Client: The target is an HTH luxR-type domain-containing protein from Pseudomonadota.

Target sequence: MTFVTHNILSAREQECLVWAAHGKTSWETGVILGISERTVNFHLQNACRKLRVNGRRAAILLAMHRRLIHPLPPWHGADMPASRHHSAMPA

Starting nanobody, numbered sequentially along the chain: EVQLVESGGGLVQPGGSLTLSCAASGSSISGYALAWYRQAPGKKRELVAGISAGGDKSYMDSVKGRFTISRDNAKNSVYLQMNSLRAEDTAVYYCAAAALTGGDEPEIYWGQGTLVTVSS

The two are predicted to dock like this:
Amino acid sequence: MTFVTHNILSAREQECLVWAAHGKTSWETGVILGISERTVNFHLQNACRKLRVNGRRAAILLAMHRRLIHPLPPWHGADMPASRHHSAMPA
Amino acid sequence: EVQLVESGGGLVQPGGSLTLSCAASGSSISGYALAWYRQAPGKKRELVAGISAGGDKSYMDSVKGRFTISRDNAKNSVYLQMNSLRAEDTAVYYCAAAALTGGDEPEIYWGQGTLVTVSS
Repeated sequence: MTFVTHNILSAREQECLVWAAHGKTSWETGVILGISERTVNFHLQNACRKLRVNGRRAAILLAMHRRLIHPLPPWHGADMPASRHHSAMPA
Repeated sequence: EVQLVESGGGLVQPGGSLTLSCAASGSSISGYALAWYRQAPGKKRELVAGISAGGDKSYMDSVKGRFTISRDNAKNSVYLQMNSLRAEDTAVYYCAAAALTGGDEPEIYWGQGTLVTVSS
């Protein structure tokens, strides 16, 4: 259990922010999570409100800085598409 | 980890039909959301259709009513039925699989792509 019993972001807000941090649109995030684009936008708006920031980019950065979310960084510069990889492509 | 291989692309006339297939190996797709993306020359890759792990389907506006995504977890495969094809559907189509392990560890896998050309 990673803990942080007082993360001000709900589980859904965290999930939506993680996918947004990886460059996914709200529609894409909705497909991944099995919820509507409107619901994703609702969660992102609530996250912005709780973090007292304007816009999802600011919410992503602050949430990462405060360790409220922990998106994996690994593919932003490393193993992509110059090599015709069969597995992963960066966002 | 999941490996994805697309097939079914080719040359087709406007108004024609194609079925794209994507076979997964390495792990079961049953916990993954699956999607078809496409990228035309000089354009950004765009989500065309997606299907959640629970089977909920979603489509970009321009393909609604013409394209149908489906999944067959027993065959570890995802499909895109494309009808009433138009020149603007010409692109490389990519299969993708995504899940969020533990709520904060995204997993994203991509296929190599299959070319669809719609031309007279």

Consultant: The structures and outcomes discussed here are all computed predictions, untested by experiment.

Client: The first mutant is E105→Y in the binder's CDR3, where the glutamate only grazes target L72. Might it be expected to bind more poorly?

Consultant: No; it is predicted to bind far better, and it becomes the parent. The tyrosine lies against H70, L72 and P74 in a target loop, and binder P106 gains contact with target P71. This largely nonpolar stretch probably prefers an uncharged neighbour to a carboxylate.

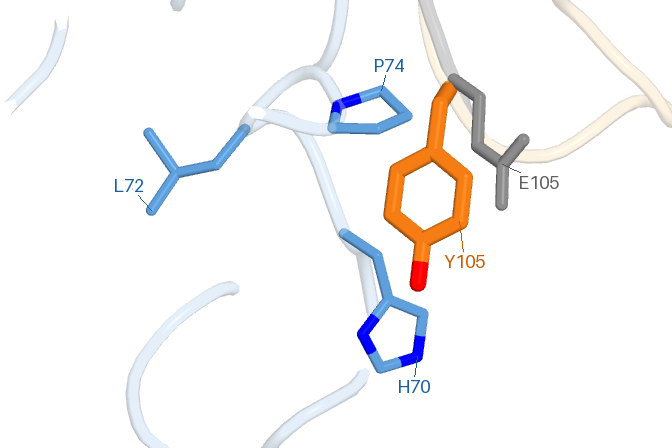
E105→Y beside target H70, L72 and P74, with the old side chain gray, the new one orange and target residues blue. Only one of the repeated predictions is pictured each time, with dashes for its possible hydrogen bonds; a bond that most other predictions lack is treated as absent in the text.

Client: K57 in CDR2 has no lasting contact with the target. Is K57→R a stronger binder than the parent?

Consultant: No, it is modelled as equivalent, so the parent stays. Arginine keeps the charge and likewise finds no partner. Binder Y105 loses touch with target P74, at no evident cost.

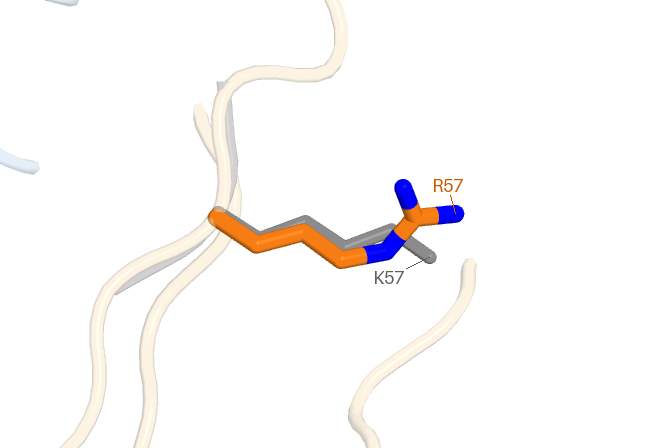
K57→R, with no target residue near enough to draw.

Client: A98 in CDR3 sits against target W19 and I32. Should I prioritize A98→Y when choosing which binders to make?

Consultant: Yes; predicted binding rises, and this is the new parent. Tyrosine keeps both contacts and reaches target K24. The pose shifts, and binder L47 meets target V31. The ring plausibly fills space that alanine leaves empty on this hydrophobic patch.

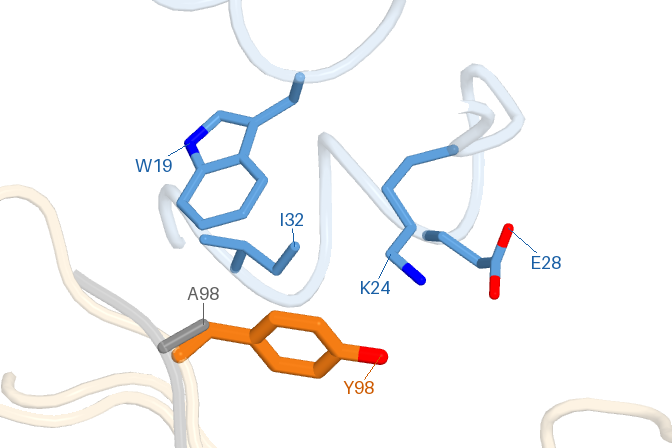
A98→Y with target W19, K24, E28 and I32.

Client: I'm deciding whether to order E107→L, which replaces a CDR3 glutamate that just brushes target W19. Does it bind better or worse than the parent?

Consultant: Neither; the prediction is about the same, and E107 stays. Leucine also only skims that tryptophan, so its hydrophobic surface probably finds little to bury.

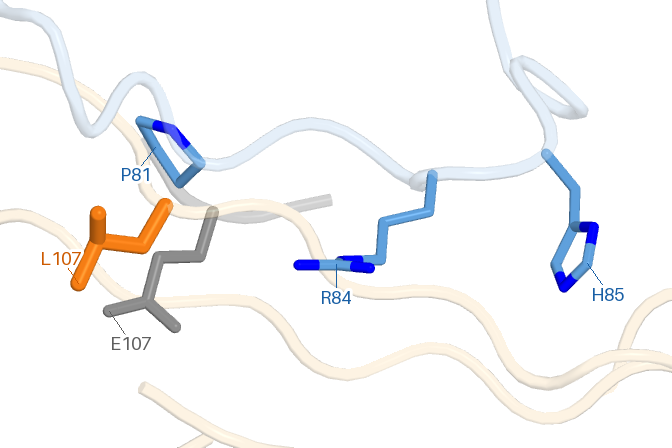
E107→L with target P81, R84 and H85.

Client: S58 in CDR2 hydrogen-bonds to target W27. Does S58→I weaken or strengthen binding?

Consultant: It weakens predicted binding greatly, so serine stays. Isoleucine presses against target W27 and V31, but the hydrogen bond is gone and the pose moves. A bulky, branched side chain may not fit where the small polar one does.

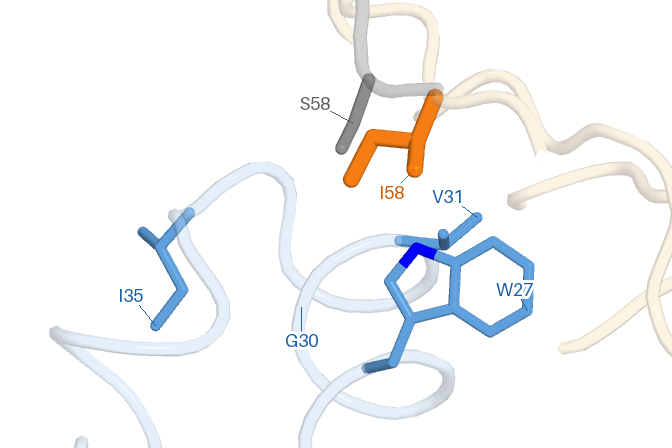
S58→I with target W27, G30, V31 and I35.

Client: I108 in CDR3 touches target W19, H22 and H85. Would you tag I108→L as better, worse or a tie?

Consultant: A predicted tie, leaving the parent as it is. Leucine keeps only the W19 contact, which suggests that nonpolar contact with the two histidines contributes little.

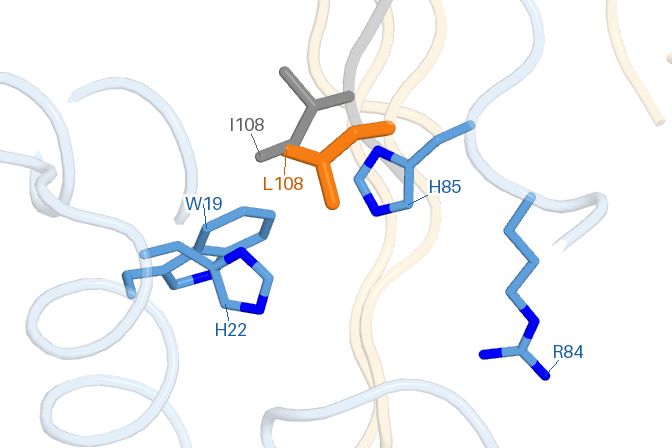
I108→L with target W19, H22, R84 and H85.

Client: The next mutant combines A99→Y, Y105→E and Y109→S in CDR3. In the parent, Y105 rests against target L72 and P73, while A99 and Y109 graze target W19 and S87, respectively. Might it bind more poorly?

Consultant: Yes, poorer binding is expected, and none of the three is kept. The pose shifts, E105 and S109 hold no stable contact, and Y99 still hardly reaches target W19. Returning a charge to position 105 is a plausible cause, but the substitutions cannot be separated here.

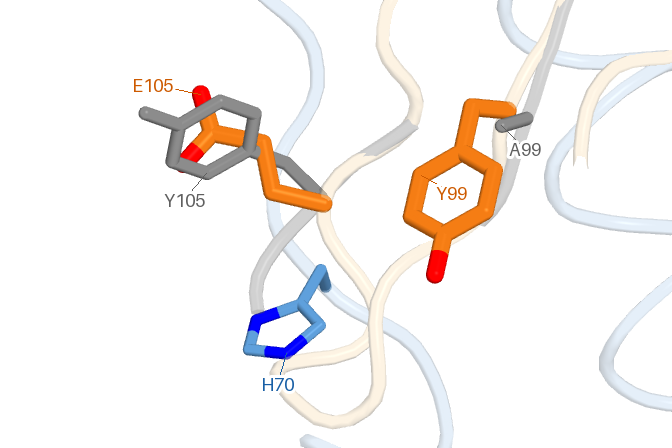
Y105→E and A99→Y with target H70, the old binder laid onto the new pose.

Client: Now take D56→L in CDR2 with D104→N and I108→R in CDR3. D56 contacts target G34, D104 skims target H70 and P71, and I108 meets target W19, H22 and H85. Is this mutant stronger than the parent?

Consultant: No, it is computed to be weaker and is set aside. In a shifted pose, L56 still meets target G34, N104 hydrogen-bonds to target Q14, and R108 touches target W19 and hydrogen-bonds to H22. Binder Y105 also gains target H70. These added contacts don't explain the drop. Arginine's positive charge near target K24 might, though it is not isolated.

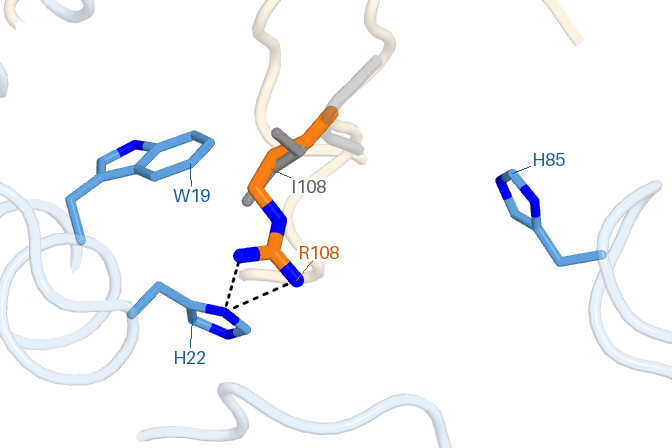
I108→R with target W19, H22 and H85.

Client: Should I prioritize Y105→Q, replacing the CDR3 ring that lies against target L72 and P73?

Consultant: There is no particular reason to; predicted binding is unchanged, and tyrosine stays. The pose shifts and glutamine makes no persistent contact. The earlier gain at this position may therefore owe more to removing glutamate than to adding a ring.

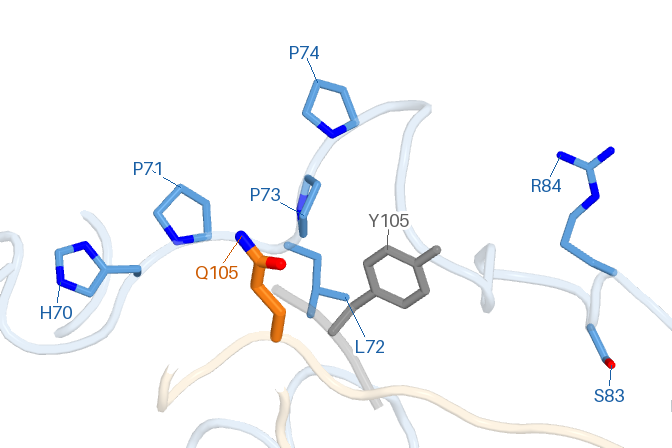
Y105→Q with target H70 through P74, S83 and R84.

Client: L100 in CDR3 leans on target E15 and W19. If I order L100→V, should I expect better or worse binding?

Consultant: Worse; modelled binding drops, so leucine stays. Valine holds neither contact, and binder L47 loses target V31. Being one carbon shorter, valine probably cannot reach the target helix.

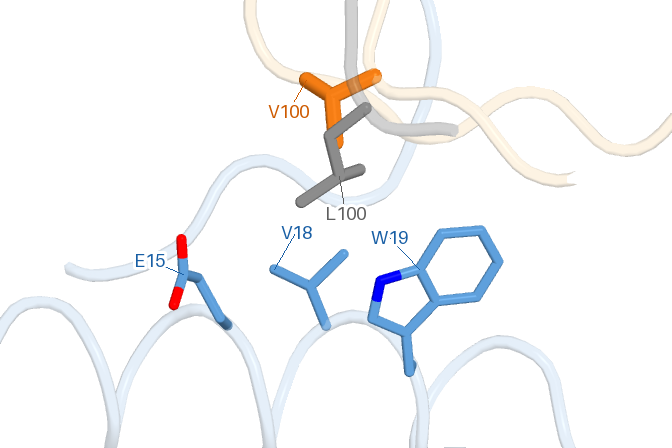
L100→V with target E15, V18 and W19.

Client: Back to the CDR3 isoleucine against target W19, H22 and H85: does I108→E weaken or strengthen binding?

Consultant: It strengthens predicted binding, and this mutant becomes the parent. Glutamate hydrogen-bonds to target H22 and forms a salt bridge with target K24. Matching that charge seems worth more than the nonpolar contact given up. Binder S58 also loses its hydrogen bond to target W27, so the trouble with isoleucine at 58 is more likely its bulk.

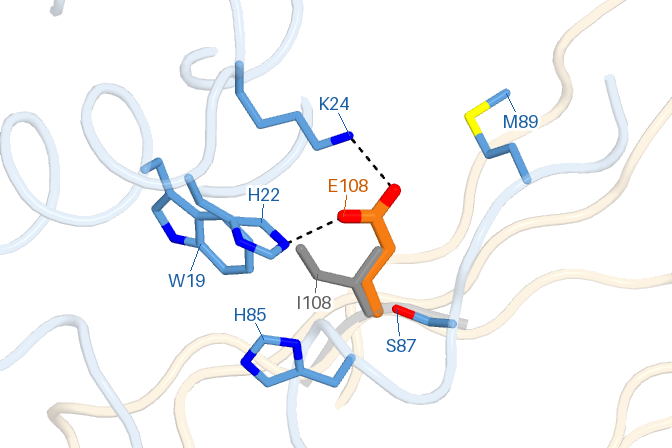
I108→E with target W19, H22, K24, H85, S87 and M89.

Client: Y98 in CDR3 nestles against target W19, K24 and I32. Is Y98→W better, worse or a tie?

Consultant: Worse, by the prediction, and tyrosine is retained. Tryptophan keeps target W19 and I32 but loses K24, and binder E108 loses its hydrogen bond to target H22. The larger ring may disturb that neighbouring polar arrangement.

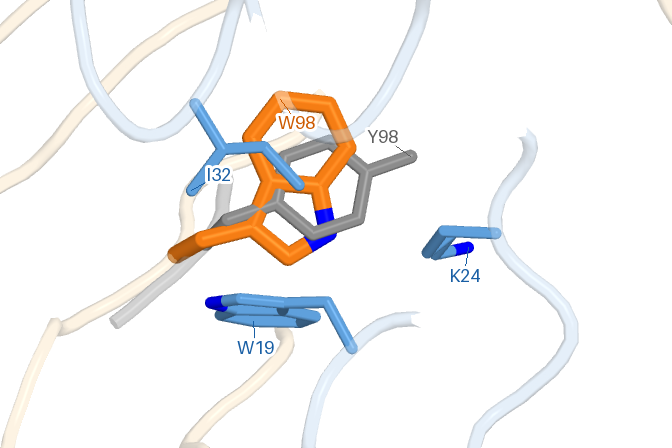
Y98→W with target W19, K24 and I32.

Client: D104 in CDR3 now rests against target H70. Might D104→G be expected to bind more poorly?

Consultant: No; binding is expected to be similar, and the parent stands. Glycine only brushes target V18 and H70, so the aspartate side chain apparently adds little.

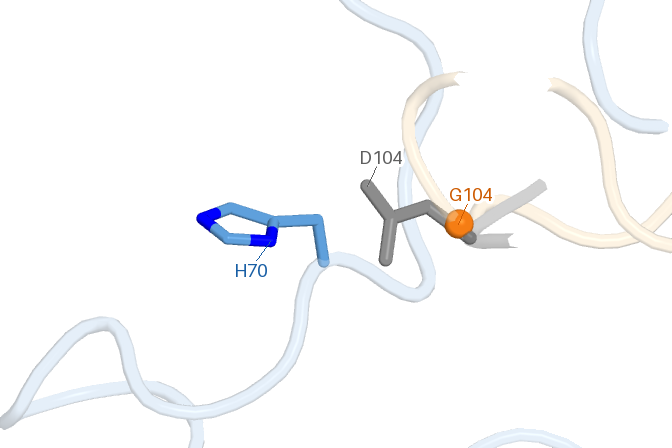
D104→G with target H70.

Client: Consider D56→T in CDR2 together with D104→G and E107→L in CDR3. D56 touches target G34, D104 touches target H70, and E107 grazes target W19. Is this a stronger binder than the parent?

Consultant: Yes, it is predicted to be stronger, and all three carry forward. T56 keeps target G34, G104 skims target V18 and H70, and L107 skims target W19 and R84. Binder S58 gains contact with target V31. Such small changes don't clearly explain the gain. D104→G and E107→L each tie alone, the latter on an earlier parent, and D56→T is never isolated. Threonine may matter, or the combined removal of three negative charges.

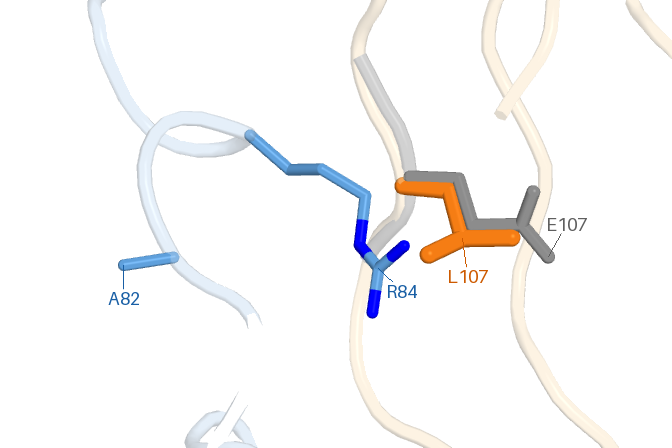
E107→L with target A82 and R84.

Client: Does Y98→F deserve priority? It takes the hydroxyl off the CDR3 ring that contacts target W19, K24 and I32.

Consultant: Not particularly; computed binding is unchanged, so tyrosine stays. Phenylalanine keeps the same neighbours, suggesting that the ring does the work and the hydroxyl is dispensable.

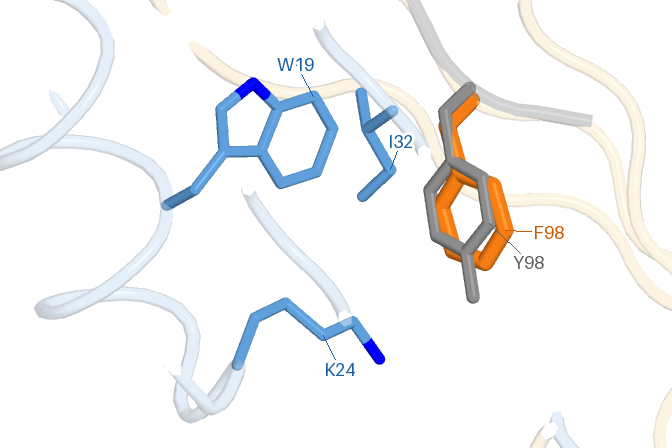
Y98→F with target W19, K24 and I32.

Client: I'm weighing an order for Y59→F in CDR2, where tyrosine makes only glancing contact with target W27. Is it better or worse than the parent?

Consultant: Neither; it is predicted to bind about the same and is not kept. Phenylalanine is just as peripheral, so the hydroxyl seems to do little for the interface.

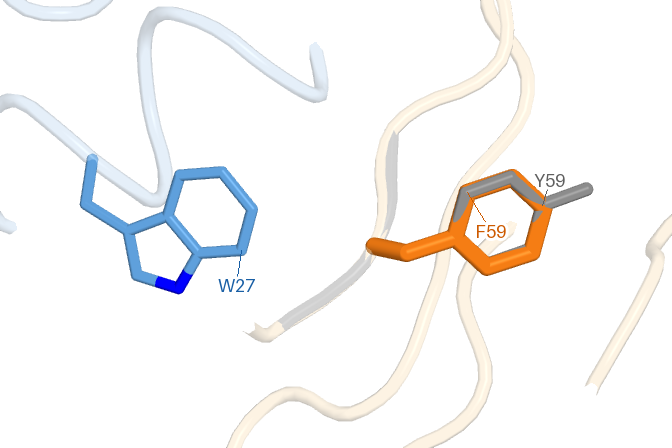
Y59→F with target W27, the old binder laid onto the new pose.

Client: Which design comes out best overall?

Consultant: The one carrying D56→T, A98→Y, D104→G, E105→Y, E107→L and I108→E. It is predicted to bind far better than the start, with a confidently modelled interface.

Its sequence is: EVQLVESGGGLVQPGGSLTLSCAASGSSISGYALAWYRQAPGKKRELVAGISAGGTKSYMDSVKGRFTISRDNAKNSVYLQMNSLRAEDTAVYYCAAYALTGGGYPLEYWGQGTLVTVSS

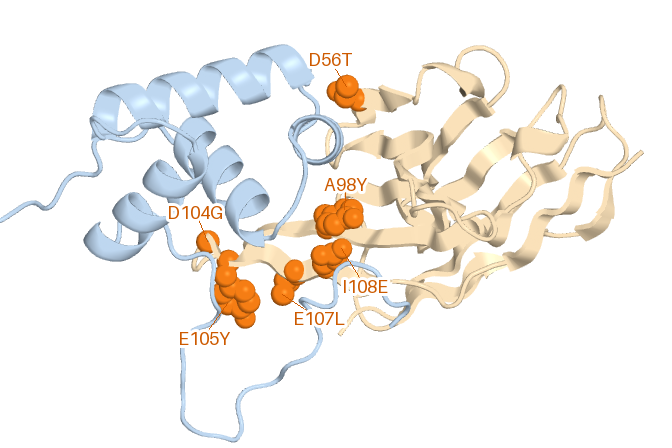
The whole final complex, with the target pale blue, the binder pale orange and side chains that differ from the start as orange spheres.

Client: So what does this target want from a binder?

Consultant: The predictions favor a CDR3 that covers the target helix around W19 and the loop from P71 to P74. That means a single aromatic ring at 98, leucine's reach at 100, and glutamate at 108 to pair with target H22 and K24. Position 105 does well uncharged, as tyrosine or glutamine. In CDR2, a small serine at 58 suits target W27 and V31.

Other binder residues share the modelled interface but are never varied. P106 meets target V18, W19, H22 and P71, and A33 meets target I32. In the framework, Y37 hydrogen-bonds to target E28, L47 covers target W27, E28 and V31, and Y94 and W110 touch target P90 and M89, respectively.

Binder positions 57, 59, 104 and 107 tolerate the single substitutions tried. The predictions disfavor isoleucine at 58, alanine or tryptophan at 98, valine at 100, glutamate at 105 and, less certainly, a positive charge at 108.